Target, a DUF3108 domain-containing protein from a Burkholderiales bacterium (possibly one domain of it): MNTLISRTCIALACAAAFCQTAQADVAPPRVEAPLPTAVGSRFSYVDGAFLLKCNRWEVKEVANSSGLTVSKCGENTMYVTADAMNPVKAVNEDGKTVASFTPFYPDLNFPLFVGKKWTGKYKGQKGIQKWTSEVNCESAAFESVTTKAGKVDAFRIECKDNWDAGIIFINGTKQSTRWYAPSVGLIVKSINEDSEWNIEVAGADWK
Starting binder, a 71-residue minibinder: SRRTTAILRELLESMEDILEEAREENSDEEEKLAALAPLAEKARAALANDGDEDDVEDIQRSLKKTVFKNM

Modelled complex:
């Protein structure tokens, strides 16, 4: 009698704790794909993006023949993958490529959910800097992030980039953090060891 | 040592390849190229004067800090 009652009470208490744990994990969202994008959609940055000092961007092509979405800010052009909005190339007003990533920089990997890990490889170029990289990323949390445009809920994605210039001893690792806000459809903030790669979104108007 | 000589030669060849490619592409990265040319000459001088591991470390560290700064 007492032993059965004691076991039942313990089981109910454990179940209540597990139920509270299950309720406390009102799970972060699972996001299957980027927000749909249409030509004429606009987005802006506080202080440029991808080494381009231009803030107000408009989508000009969506999923073109190369699978890229193309946006312009004045004469500046930004190329991202249509399926994940991953950076491919940035071209300045003079038509010079200021940065490129082949096939792309793996900032995002859909579906996105907390705990997802992915690896990507790319060849990078920035001027005379050429390298190959293996990037290991994790969607580490879903949390509120403060930007110039306000607070949004975002996946915090932490990446470790193991780069190699193809020159003996010229290799290294670098870490970066970006916050992807599904409701905005963009990485709204990033922090990089080299701060010139940092971005912060000021606004977005998807059509 | 033979190993050190091989490393210095490889560093020199890599730097010379970058300089040649930048000229062919008419690169406008003048600051990085201006830092690179003296490092290539430093590697050449070290090869000519039986350079050691300190030369290798100095050259590779300088190359990382200048040409590959902000990787």

The binder was modelled as three helices and a C-terminal tail against a largely nonpolar patch on the target. Target loop residues I167, I168, F169 and I170 faced I7, E10, L11 and S14 of the binder's helix 1 and V56, Q60 and L63 of its helix 3. Target I128 formed a second greasy spot, covered by I18, E29, K32, L33 and V67. Charge lay around these: binder E21 paired with target K130, and binder D28 with target K96. Binder K64 packed on target W163 and hydrogen-bonded to the backbone of N171, while the tail residues F68 and M71 lay over strand residues including Q129. Binding effects here, like the structures, are computed, not measured, and may be mistaken. Each round below was compared with the best design so far, the reference.

The first round tested L33A, in helix 2. It was strongly disfavored by the calculation, and the starting design stayed the reference. L33 had packed on target I128, which A33 hardly reached. D28's salt bridge with K96 and V56's packing on F169 also disappeared. The likely reason is size: alanine is too small to cover I128 as leucine did.

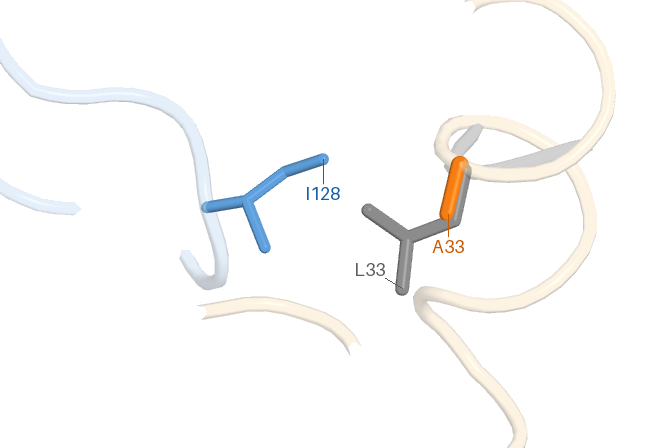
L33A beside target residue I128, with the old side chain in gray, the new one in orange and the target in blue. Dashes in these pictures mark polar contacts in a single prediction; the text follows the consensus of the predictions, so the two can differ.

Next came E10Q, in helix 1. It was predicted to bind about as well as the reference, which was kept. Both E10 and Q10 packed on target I168. Glutamine is close to glutamate in size, and a nonpolar neighbor probably gains little from the lost charge.

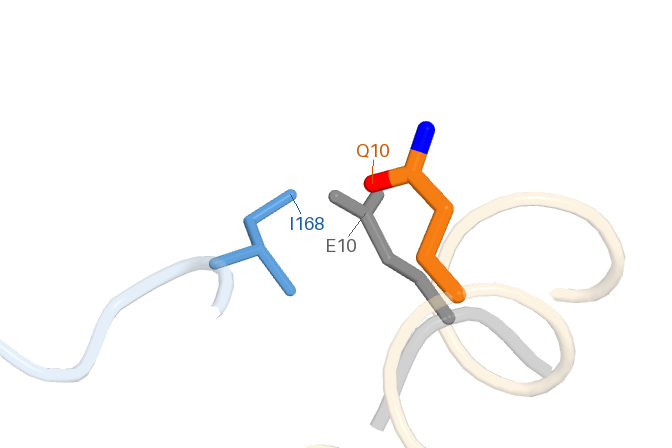
E10Q beside target residue I168.

The third round combined S14I + E21Y + K64Q. The trio underperformed badly in silico and was dropped. In the reference, S14 packed on target I167, E21 paired with K130, and K64 packed on W163 and bonded to the backbone of N171. The variant had no reliable modelled pose, so its new contacts can't be read. Loss of the E21 charge opposite K130 may have contributed, but the three mutations can't be separated.

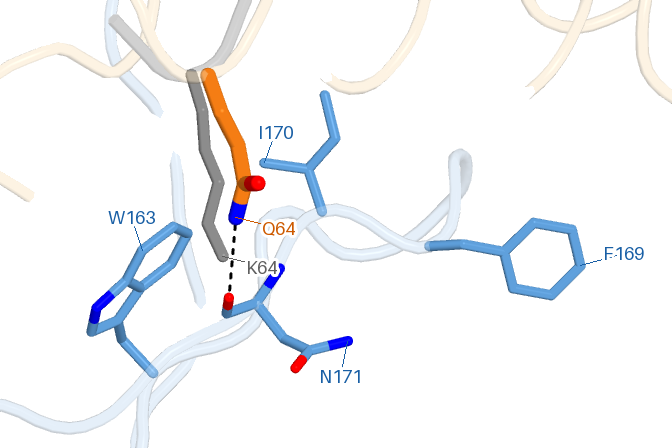
K64Q, with target residues W163, F169, I170 and N171.

F68Y, in the C-terminal tail, was tested alone. It came out ahead in the prediction and became the reference. F68 had packed on target Q129, A165, I167 and I170. As the modelled pose shifted, Y68 packed on W163 and K174 and hydrogen-bonded to E193. V67 gained contacts with Q129 and W163, though I7 lost I168, and I18 and K32 lost I128. The added hydroxyl probably helped by giving the ring a polar partner.

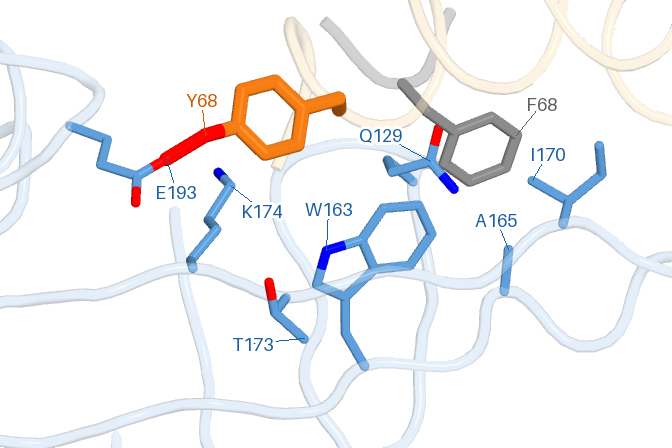
F68Y, with target residues including Q129, W163, K174 and E193.

S62A, in helix 3, followed. The calculation saw essentially no difference, and the F68Y design remained the reference. Neither side chain had a steady contact with the target, which fits the flat result.

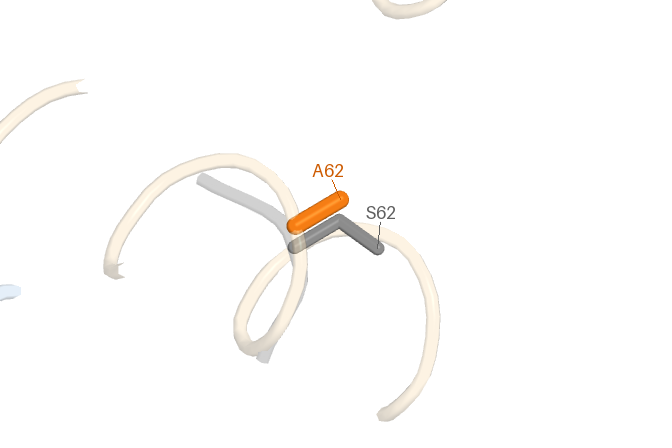
S62A, with no target residue close enough to be drawn.

The next round joined I18Y + N70Q + M71W. It was expected to be a much weaker binder, so the reference stood. There, I18 sat at the edge of target I128 and I167, N70 packed on Q129, and M71 packed on W131, W163 and K174, its backbone bonding to K126 and W197. No trustworthy pose emerged for the variant. All three new side chains are larger, and crowding is a possible cause, though the contacts can't confirm it.

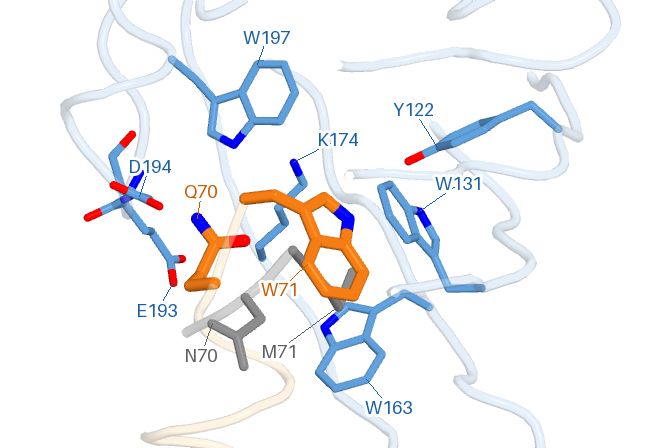
M71W and N70Q, with target residues including W131, W163, K174 and D194.

I7W + V67I + M71Y was tried next. It matched the reference in the prediction and wasn't carried forward. W7 packed on target I168 as well as F169. I67 held Q129 and gained I128, but gave up W163, A165 and I170. Y71 kept its neighbors W131, W163 and K174 and hydrogen-bonded to Y122 and D161. Elsewhere, Y68 lost K174 and E25 lost I128. The gains and losses may roughly have cancelled.

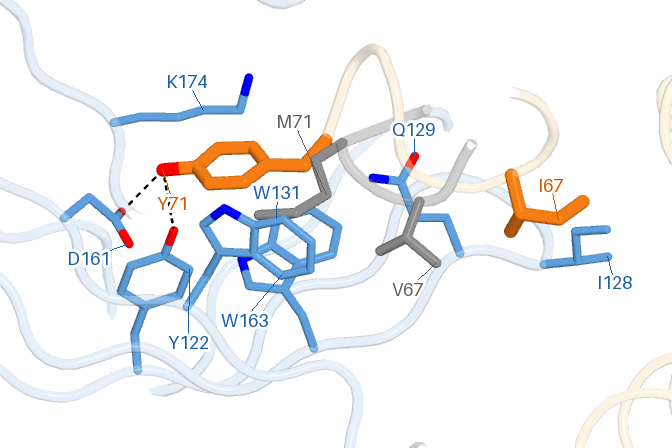
M71Y and V67I, with target residues including I128, Q129, W131, D161 and W163.

I18R + L33E + K64E brought new charge to three positions. It came out far behind in the prediction, and the reference was unchanged. R18 packed on target K130, E33 still packed on I128, and E64 lost both W163 and the bond to the backbone of N171. The pose shifted, and E25 now paired with K130. Placing R18 against a lysine, like charge on like, may have hurt, but the round doesn't isolate it.

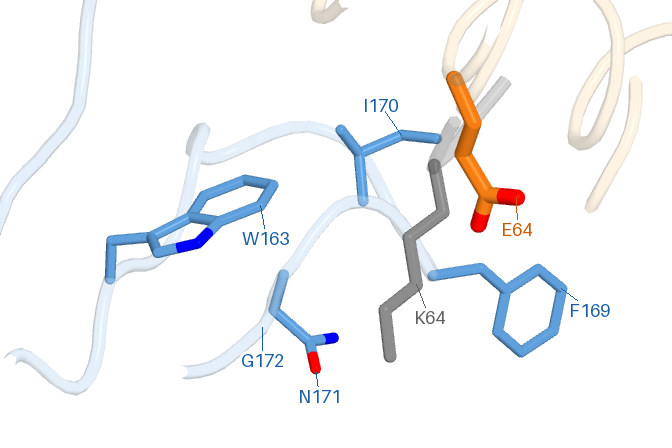
K64E, with target residues W163, F169, I170, N171 and G172.

Q60F, in helix 3, was a single mutation. It was disfavored by the calculation and set aside. F60 kept Q60's packing on target F169 and added I170, so the local contact grew. Elsewhere, however, E25 and L33 lost I128, and the M71 backbone lost its bond to K126, while K32 gained Q129. The bulky ring may have cost more at a distance than it gained locally.

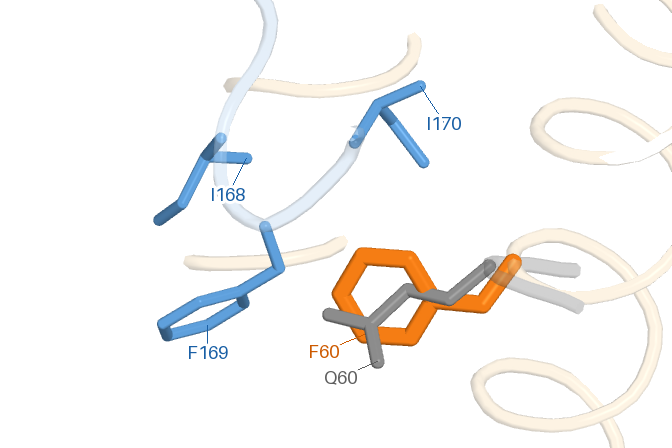
Q60F, with target residues I168, F169 and I170.

The following round was L11F + Y68H + M71K. It underperformed by a wide margin in silico, leaving the reference in place. L11 had packed on target I168, Y68 on W163 and K174 with a hydrogen bond to E193, and M71 on W131, W163 and K174. The variant gave no dependable pose. A lysine at 71 would put positive charge where the methionine had met K174, a plausible but unisolated problem.

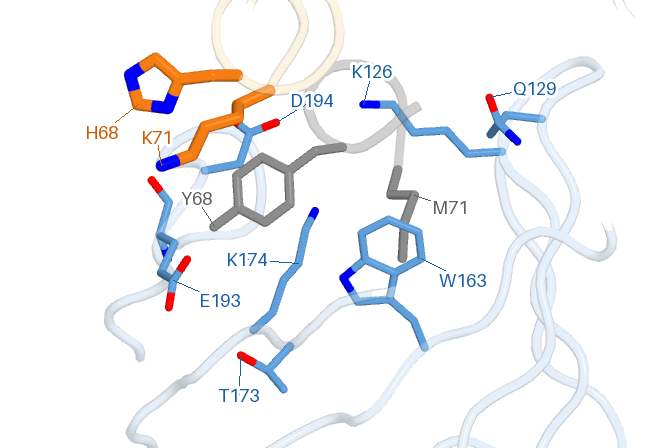
M71K and Y68H, laid onto the earlier design's pose, with target residues including K126, W163, K174 and E193.

E10A + Q60E + V67I came next. The prediction put it level with the reference, which stayed. A10 only grazed target I168, E60 still packed on F169, and I67 kept Q129 and I170 but lost W163 and A165. N70 also lost Q129. That so little changed suggests these contacts were individually minor, or that their effects offset one another.

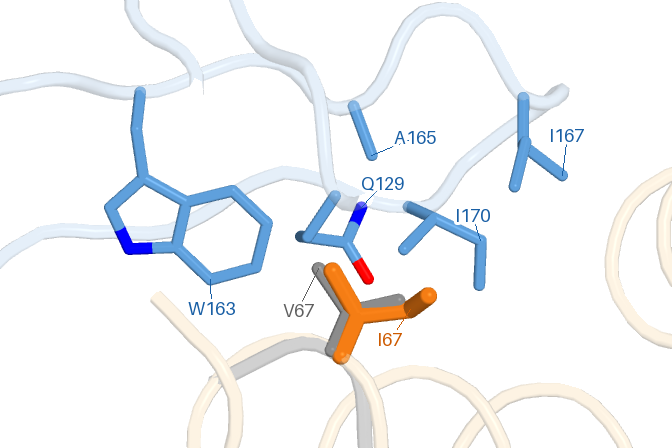
V67I, with target residues Q129, W163, A165, I167 and I170.

I59T + Q60A + T66I, all in helix 3, outperformed the reference in silico and replaced it. Positions 59 and 66 had no steady target contact before or after, and A60 still packed on target F169. Meanwhile I7 regained I168, and L11 added I170. Those extra nonpolar contacts may explain the gain, but which mutation brought it can't be told.

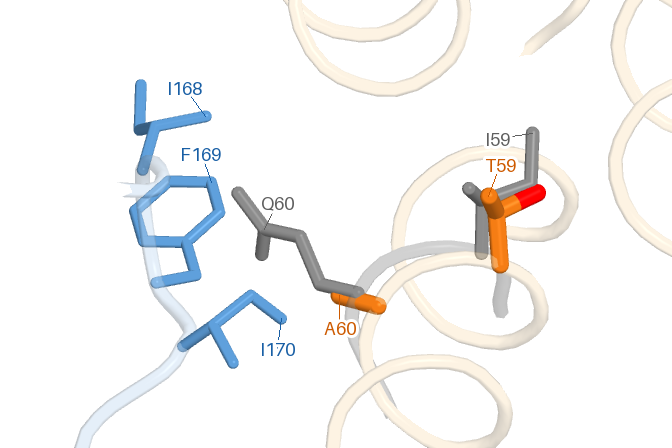
Q60A and I59T, with target residues I168, F169 and I170.

S14G + P38A + K69P was then tested on that design. It was favored by the calculation and became the new reference. G14 only brushed target I167, A38 touched nothing, and P69 was marginal beside Q129, as K69 had been beside K126 and D194. Larger changes came elsewhere: E25 left I128 to bond with Q125 and pair with K130, and L63 gained I167, while E10 lost I168 and E21 lost I128. The new charge pairing probably helped, though no single mutation can be credited.

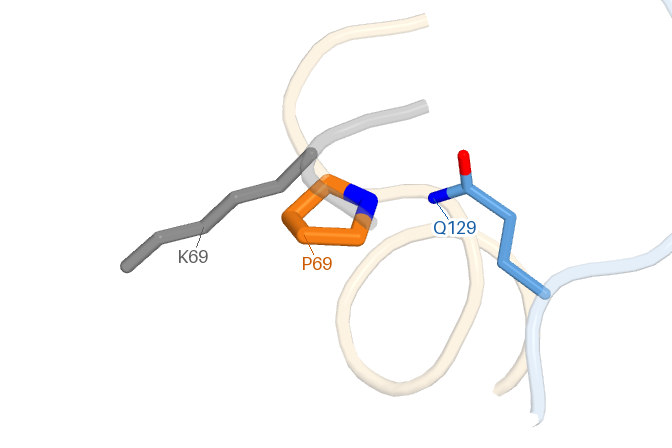
K69P beside target residue Q129.

E29P, in the loop between helices 1 and 2, was tried alone. It was expected to be a weaker binder and was rejected. E29 had packed on target I128 and hydrogen-bonded to its backbone through its side chain; P29 had no steady contact. D28 took over both interactions, but E25 lost Q125 and K130. Proline's side chain can't form hydrogen bonds, which probably accounts for part of the loss.

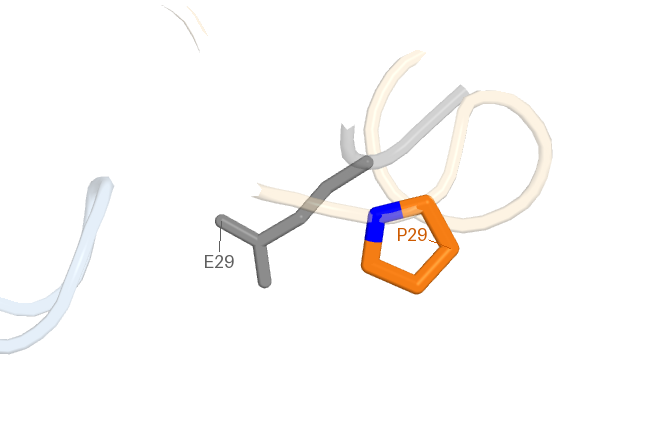
E29P, with the earlier binder laid onto the new pose and no target residue close enough to be drawn.

The next combination was E10K + D28W + L63V. It was heavily disfavored by the calculation, and the reference held. K10 packed on target I168, W28 exchanged the salt bridge with K96 for packing on I128, and V63 kept I170 but lost I167. E25 lost Q125 and K130, and E29 its bond to the I128 backbone. Tryptophan can't replace aspartate's charge opposite K96, one likely cost among several.

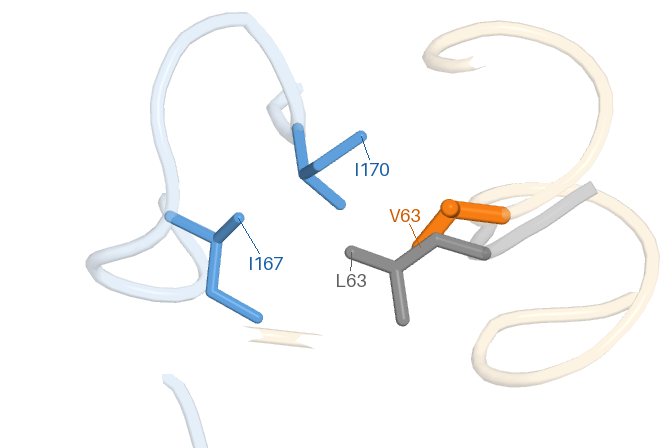
L63V, with target residues I167 and I170.

I18V + E25D + E29D shortened three side chains. It came out behind in the prediction and wasn't kept. V18 still packed on target I128, D25 barely reached Q125 and K130, and D29 packed on I128 without the hydrogen bond to its backbone. Since aspartate carries the same charge as glutamate, shorter reach is the likelier problem.

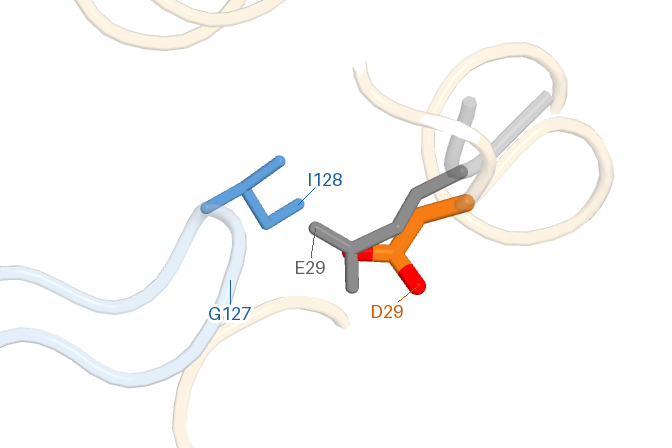
E29D, with target residues G127 and I128.

The last round was E21Q + A22L + Y68F. It was predicted to bind far more weakly, so the reference survived. Q21 lost the salt bridge with target K130, and L22 gained packing on I128. F68 kept Q129, W163, A165 and I170 but lost K130, including the hydrogen bond to its backbone. E25 also lost Q125 and K130, and L33 lost I128. Phenylalanine lacks the hydroxyl needed for that bond, but the share due to each mutation is unknown.

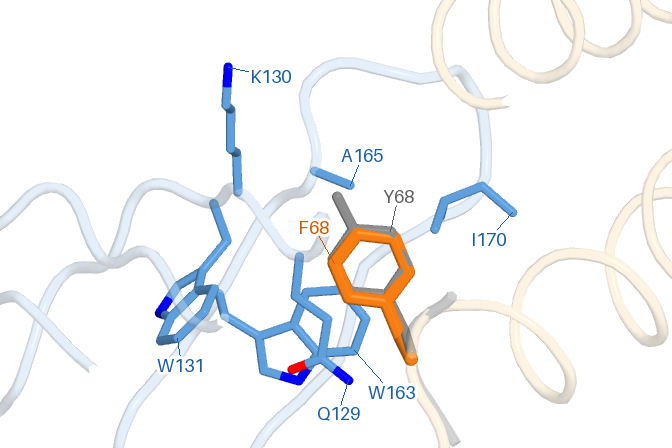
Y68F, with target residues including Q129, K130, W163, A165 and I170.

The overall best was therefore the design carrying S14G, P38A, I59T, Q60A, T66I, F68Y and K69P, predicted to be a far stronger binder than the start: SRRTTAILRELLEGMEDILEEAREENSDEEEKLAALAALAEKARAALANDGDEDDVEDTARSLKKIVYPNM

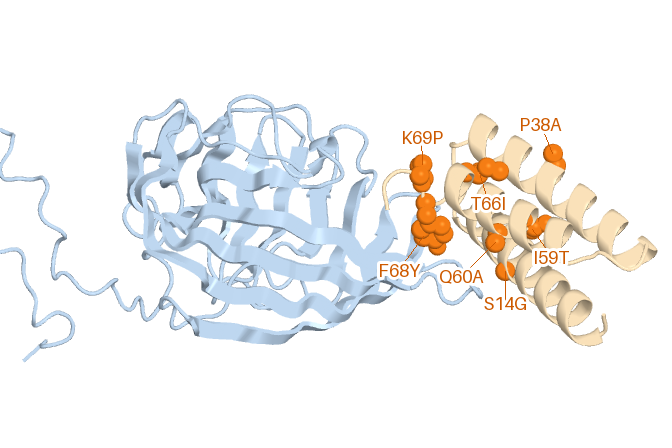
The whole final complex, with the target in pale blue, the binder in pale orange and the side chains that differ from the start as orange spheres.

The predictions favor a binder that covers two greasy areas and frames them with well-placed charge. For target I128, leucine at 33 is the best-supported choice, since alanine alone cost a great deal. For I167 to I170, the final model uses I7, L11, V56, A60 and L63. Position 60 tolerated small or polar side chains in combinations, but phenylalanine alone was worse. Position 10 accepted glutamine, and alanine within a trio.

Around the edge, acids suit K130 and K96: glutamate at 21 and 25, aspartate at 28. Glutamate at 29 is preferred to proline, and probably to the shorter aspartate. K64 seems worth keeping for W163 and the N171 backbone, though its replacements were tested only in groups. In the tail, tyrosine at 68 beat phenylalanine when tested alone, and methionine at 71 served well; tyrosine there was neutral within a trio. The predictions advise against trimming L33, adding bulk at 60, or placing positive charge near the target's lysines, the last resting only on combined mutations.